The target is the C-terminal domain-containing protein of the capsular polysaccharide assembling CapF type from a Deltaproteobacteria bacterium, and the sequence used may represent just one domain. Its binding site combines several strands, a short loop and a tail rich in glycine and proline.

Target sequence: MRGVSVRPVQTFTDPRGVLEKLHPEPVLGEVYLVRVAPGASRGHHLHRRMGEWFTAISGRGVLGLFAPETGELEHLPLHGARVYVPPGVAHALFAEVGDAPWVVLACAEGGHDPEDVERVVVPGPGGEGW

The starting design is a 69-residue helical minibinder: QITPEEFFESLKSIISKLKSKKRKEKVYKAYAKHLIKKIKKAKTPEEKKALRKLRKMMKKLYRKIKKKK

This is the structural model for those sequences.
Amino acid sequence: MRGVSVRPVQTFTDPRGVLEKLHPEPVLGEVYLVRVAPGASRGHHLHRRMGEWFTAISGRGVLGLFAPETGELEHLPLHGARVYVPPGVAHALFAEVGDAPWVVLACAEGGHDPEDVERVVVPGPGGEGW
Amino acid sequence: QITPEEFFESLKSIISKLKSKKRKEKVYKAYAKHLIKKIKKAKTPEEKKALRKLRKMMKKLYRKIKKKK
Repeated sequence: MRGVSVRPVQTFTDPRGVLEKLHPEPVLGEVYLVRVAPGASRGHHLHRRMGEWFTAISGRGVLGLFAPETGELEHLPLHGARVYVPPGVAHALFAEVGDAPWVVLACAEGGHDPEDVERVVVPGPGGEGW
Repeated sequence: QITPEEFFESLKSIISKLKSKKRKEKVYKAYAKHLIKKIKKAKTPEEKKALRKLRKMMKKLYRKIKKKK
């Protein structure tokens, strides 16, 4: 999908454990966690001027990406990846059905601006997340 | 959570802004596929009834897309 970037999360492993670099760029705006209840979804919007990076912390789910101008739709697991969602691409987080929430880190390129948000429902992968 | 009304309004809003019949159909089909799966997984008769009503409204919208140039 145009403007979407998928990059690996860099990890460093030794006998003491693992270091994961979830956001190796300067922090430009809000950083937050989204905890999505099993079988639910959150987001369902696009930003007109702001992009965001998403990466998974724990649990299972998919990032849904929808370009309303073209009708392109993708569902990406965030396993070992971080995904940049550009302005104009609608997105939502869909948690897998199960026992645990899906926890996702979001790093926005700016602060929250409700005037910059357009609501767009992102179709889910299997009927979950409504 | 997304309500059936919000789902339909989002679909209508997107389709109203698109110029291409091909793109309108692609968006419609993405929404329709999701709705069909949602109906199959619905837990209660009340939920199924609401989702089937939504499907009927979406089918009417699709007919208008097919008739337009």

All structures and binding effects described here come from computation, not experiment.

At the start, binder I14, V27 and Y31 rest against target F66, and binder K17 forms a salt bridge with target E118. Binder S10 and Y31 hydrogen-bond to the backbone of target V121. The target's tail runs along the binder's second helix and ends in W130, whose binder neighbours include I2, F7, H34, L35, L51 and L54.

The first trial is H34F, in the binder's second helix. According to the prediction, this variant binds the target better than the starting design. Histidine lies against target P123, G124, G127 and W130 and hydrogen-bonds to the G124 backbone. Phenylalanine gives up that bond but keeps the same neighbours, and binder P4 now reaches target W130. A nonpolar ring probably suits this proline and tryptophan surface well enough to outweigh the lost bond. H34F is carried forward.

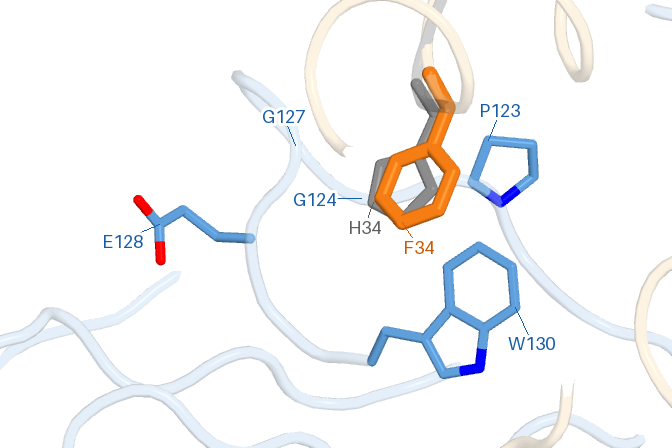
H34F beside target P123, G124, G127 and W130, with the old side chain in gray, the new one in orange and target residues in blue. Dashes in these pictures mark polar contacts in a single prediction; the text goes by what most predictions agree on, which may be fewer bonds.

The second trial is K17R, in the first helix. Our model estimates that it greatly diminishes binding relative to the best design so far. Lysine and arginine both form a salt bridge with target E118, so the contacts do not explain the drop. Even a replacement that preserves charge can be costly, and K17 stays.

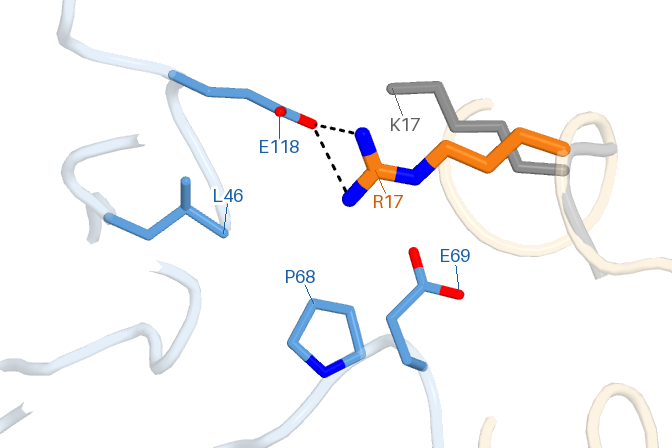
K17R with target L46, P68, E69 and E118.

The third trial is I14M, also in the first helix. With this replacement, affinity is expected to fall sharply. Isoleucine touches target F66 and P68, and methionine keeps both while adding target V120. The longer reach does not pay, perhaps because a flexible chain costs more to hold in place than a compact, branched one. The design keeps I14.

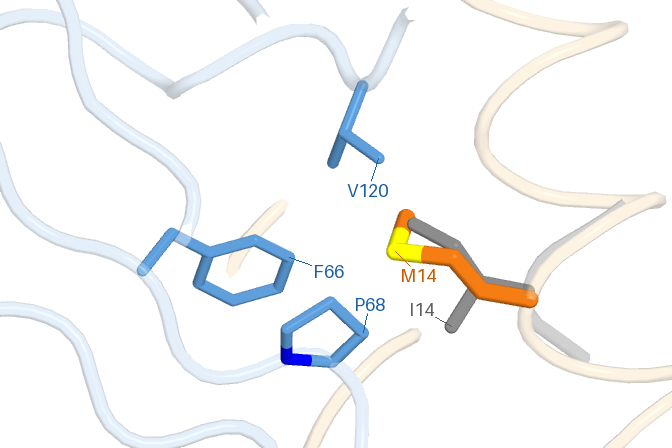
I14M with target F66, P68 and V120.

The fourth trial, V27Y in the second helix, gives a variant predicted to bind far worse than the best design so far. Valine sits against target F66, whereas the tyrosine cannot be placed reliably, leaving its contacts unknown. One plausible reading is that the space beside F66 is too small for a large ring. V27 remains.

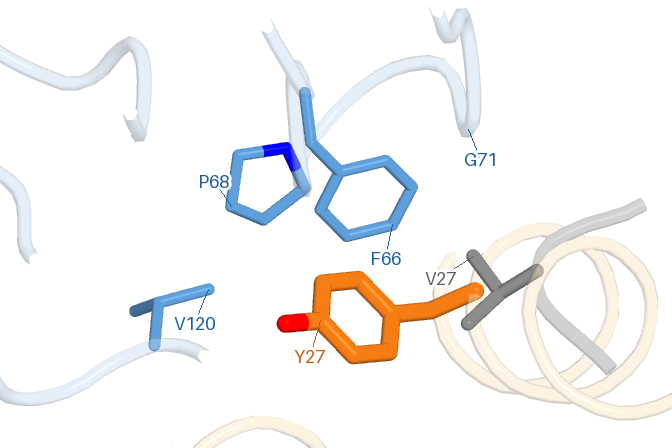
V27Y with target F66, P68, G71 and V120.

The fifth trial is L18M, in the loop after the binder's first helix. Our model estimates a large loss of binding. Leucine rests against target E69, while methionine only grazes target P68 and E69. Leucine's branched end may fit this edge of the site more closely than a slender chain does, and leucine is retained.

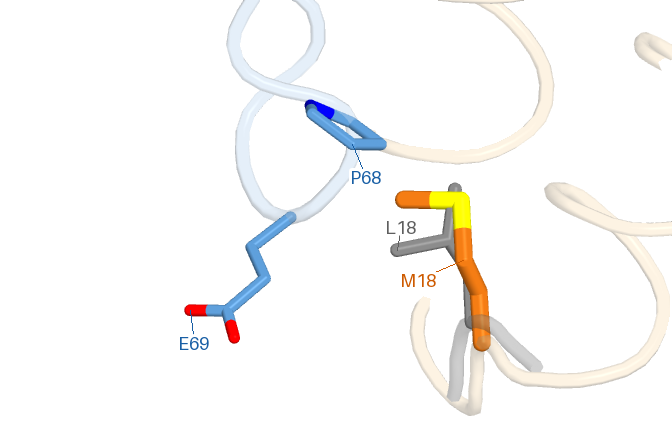
L18M with target P68 and E69.

The sixth trial makes the replacement A30H in the second helix, and predicted affinity stays about where it is. Alanine makes only glancing contact with target F66, L73 and P123. Histidine meets L73 more fully and hydrogen-bonds to the backbone of target G71. The cost of taking a polar ring out of water may cancel these gains. A30H is not adopted.

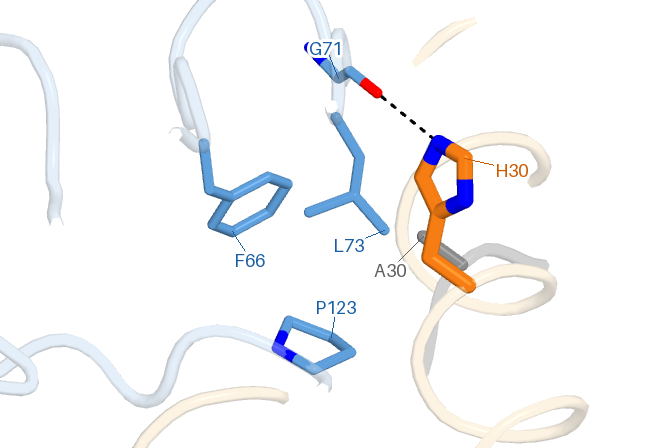
A30H with target F66, G71, L73 and P123.

The seventh trial is L51I, in the third helix. According to the prediction, this variant binds much like the best design so far. Leucine touches target W130, while isoleucine has no lasting contact with the target. Binder K38 gains a hydrogen bond to the target G129 backbone, but binder F34 loses target G127, and binder K41 loses a salt bridge with target E128. The rearrangement appears to be tolerated without being useful, so L51 stays.

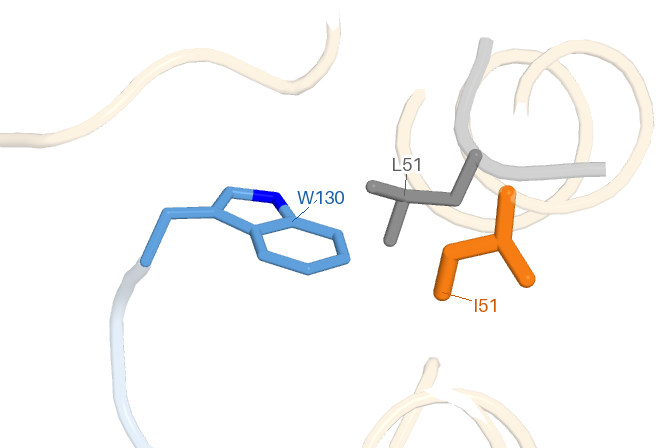
L51I with target W130.

The eighth trial is V27M, which our model estimates to weaken binding severely. Valine's contact with target F66 gives way to a methionine whose position is too uncertain to interpret. Since a flexible chain fares poorly here, as the rigid tyrosine does, the position seems to favor a short side chain. Valine is kept.

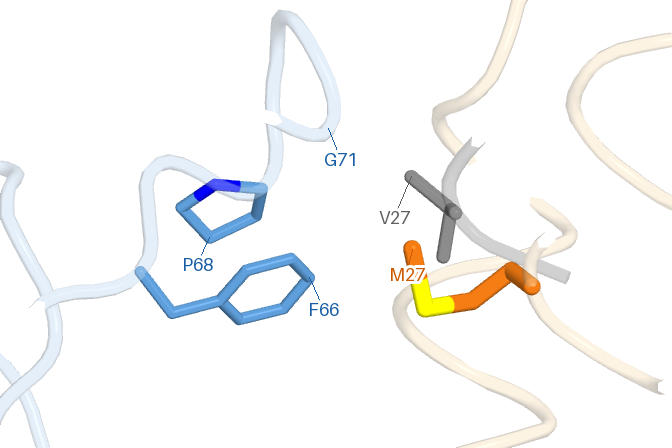
V27M with target F66, P68 and G71.

The ninth trial is F7I, in the first helix. With this replacement, affinity is expected to decrease. Phenylalanine lies against target V121 and W130, whereas isoleucine just brushes V121. Binder I2 and P4 also lose contact with target W130, including a backbone hydrogen bond from I2. The ring may therefore both cover the target and help position the binder's N-terminus. F7 remains.

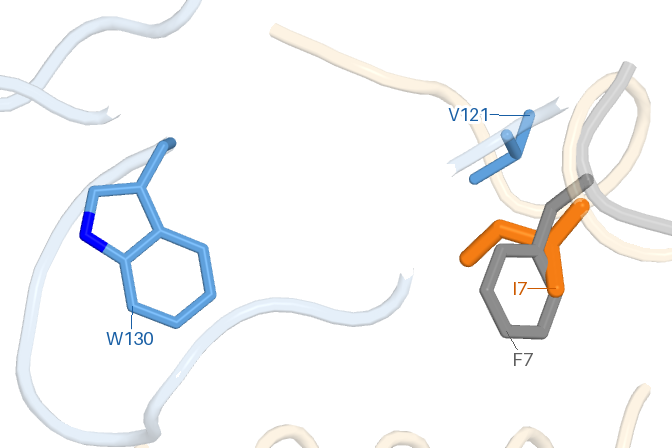
F7I with target V121 and W130.

The tenth trial, L54Q in the third helix, is predicted to bind worse than the best design so far. Leucine helps surround target W130, but glutamine makes no consistent contact with the target, and binder P4 loses W130 too. A polar amide is probably a poorer partner than a hydrocarbon for the broad tryptophan ring. The design retains L54.

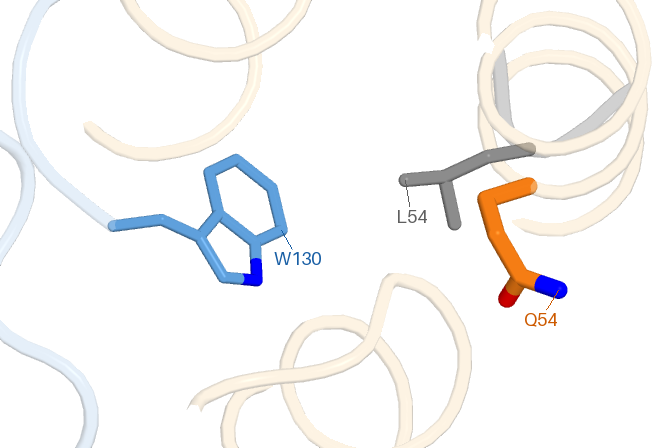
L54Q with target W130.

The eleventh trial is R23V, early in the second helix. Our model estimates that it boosts binding. Arginine touches target T70 and hydrogen-bonds to the backbone of target E69, while valine keeps only the T70 contact. A hydrogen bond can be worth little when water competes for it, and valine may cover T70 without the cost of ordering a long, charged chain. R23V joins H34F in the best design so far.

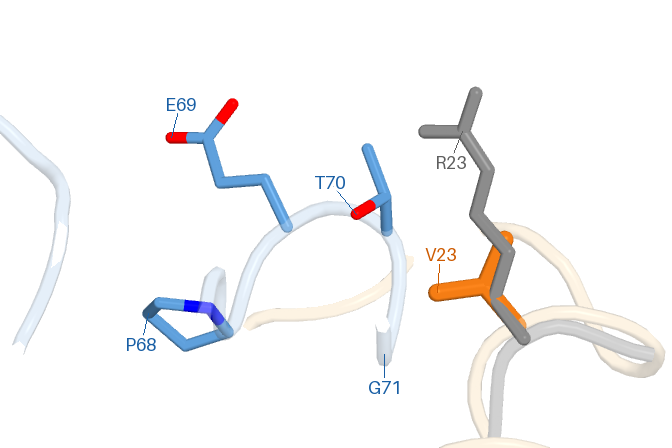
R23V with target P68, E69, T70 and G71.

In the twelfth trial, with L51T, affinity is expected to drop. Threonine fails to maintain leucine's contact with target W130, and binder I2 also stops resting against that residue. New contacts from binder K26 to target E72, and from binder K37 and K38 to the backbone of the target's tail, do not compensate. Isoleucine also loses W130 with little predicted effect, so threonine's polarity, its smaller size or the change at I2 may be the difference. L51 stays.

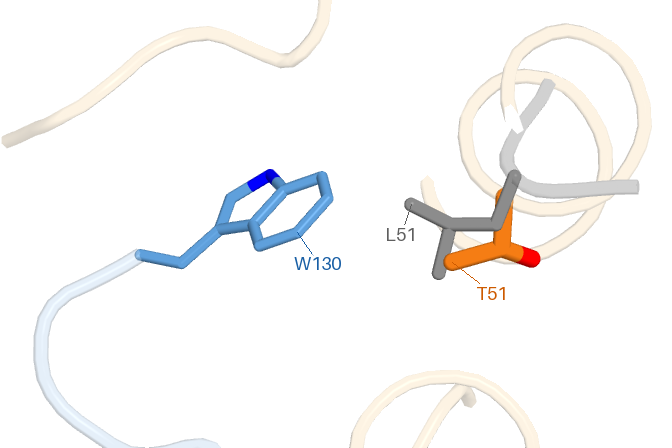
L51T with target W130.

The thirteenth trial repeats A30H, now with V23 present. According to the prediction, it binds about as well as the best design so far. Histidine again replaces alanine's faint contacts with one to target L73 and a hydrogen bond to the target G71 backbone. Binder E6 also gains a salt bridge with target R119, and binder I14 gains contact with target F66. Added contacts need not add predicted affinity, and alanine remains.

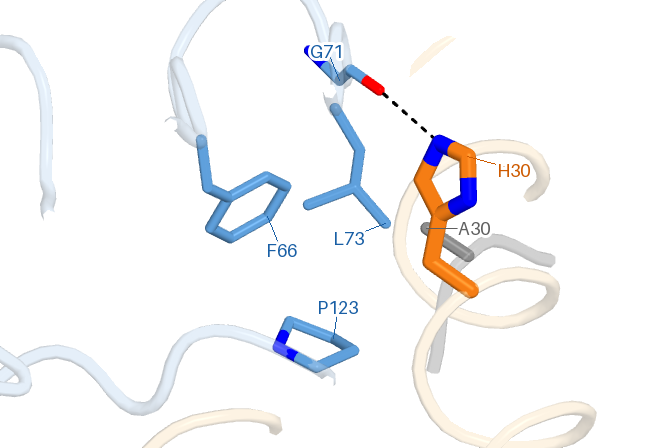
A30H shown with target residues F66, G71, L73 and P123.

The fourteenth trial is L35W, in the second helix, and our model estimates that it reduces binding. Leucine touches target W130, but the larger tryptophan finds no stable contact with the target. Binder F7 loses target V121, although binder K38 gains a hydrogen bond to the target G127 backbone. The extra bulk may disturb the side chains gathered around W130. L35 is kept.

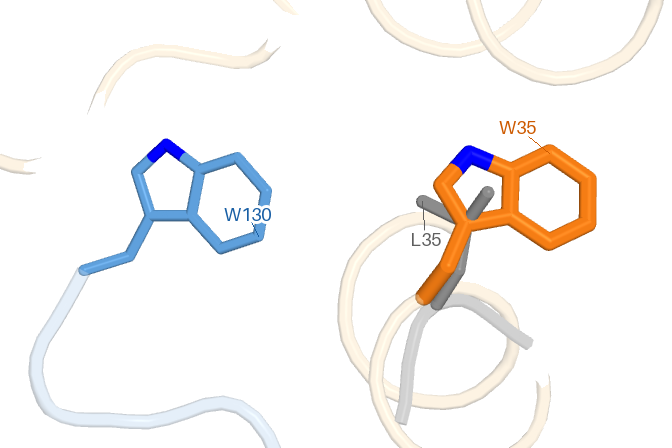
L35W with target W130.

The fifteenth trial is F34W. With this replacement, affinity is expected to increase. Tryptophan keeps phenylalanine's contacts with target P123, G124 and W130, gives up G127, and reaches target F94, V121 and G129. It also hydrogen-bonds to the target G126 backbone. Its ring system offers a wide nonpolar face and an NH donor, a likely match for a tail with accessible backbone carbonyls.

Other contacts shift as well. Binder I14 gains target F66, binder K37 bonds to the target P125 backbone, and binder K41 trades its bond to target G126 for contact with G127. Binder P4 and F7 lose target W130 and V121, respectively. F34W is carried forward alongside R23V.

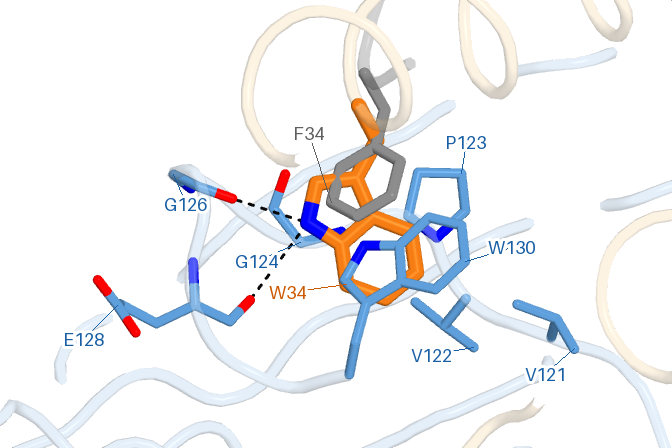
F34W with target V121, P123, G124, G126 and W130.

The sixteenth trial, K26R in the second helix, is predicted to bind much as the best design so far does. Both side chains lie against target G71, and arginine adds a hydrogen bond to the target T70 backbone. As at binder positions 23 and 30, a bond to this stretch of target backbone seems to bring little net benefit. K26 stays.

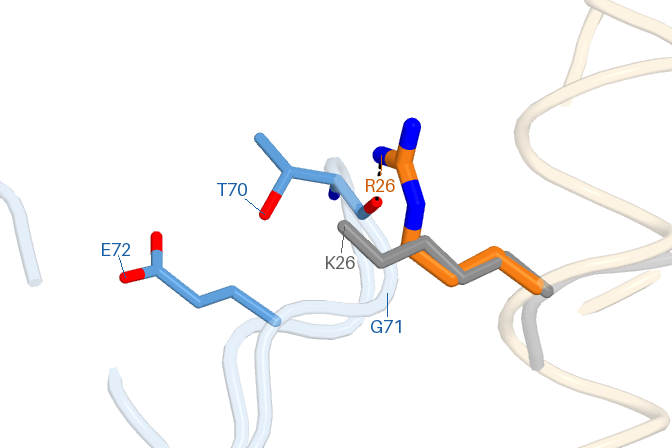
K26R with target T70, G71 and E72.

The best design overall carries R23V and H34W, the latter reached by way of phenylalanine. It is predicted to bind far better than the starting design, and its interface is modelled with confidence.

Final sequence: QITPEEFFESLKSIISKLKSKKVKEKVYKAYAKWLIKKIKKAKTPEEKKALRKLRKMMKKLYRKIKKKK

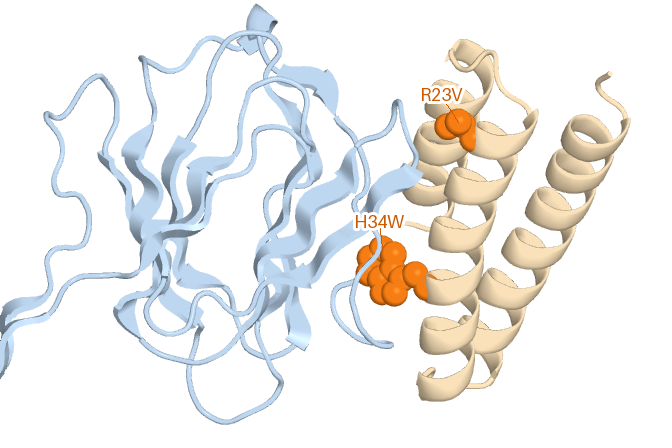
The whole final complex, with the target in pale blue, the binder in pale orange and the side chains changed by R23V and H34W as orange spheres.

The predictions favor a binder that gathers nonpolar side chains around the target's tail. Binder position 34 does best with tryptophan, which spans target P123 and W130 while bonding to the tail's backbone. Around it, they favor phenylalanine at position 7 and leucines at 35, 51 and 54, with isoleucine tolerated at 51. Changes to avoid here are exchanging the ring at 7 for isoleucine, adding bulk at 35 and introducing polar side chains at 51 or 54.

Near target F66 and the adjoining loop, the predictions favor compact, branched side chains: binder I14, L18, V23 and V27. Methionine at 14, 18 or 27 and tyrosine at 27 carry large predicted penalties, as does arginine in place of binder K17 opposite target E118. Binder S10 and Y31 keep their hydrogen bonds to target V121, though no trial tests their importance. Extra hydrogen bonds to the backbone of target T70 or G71 bring no clear predicted gain, so a close nonpolar fit appears to be the better guide on this side of the site.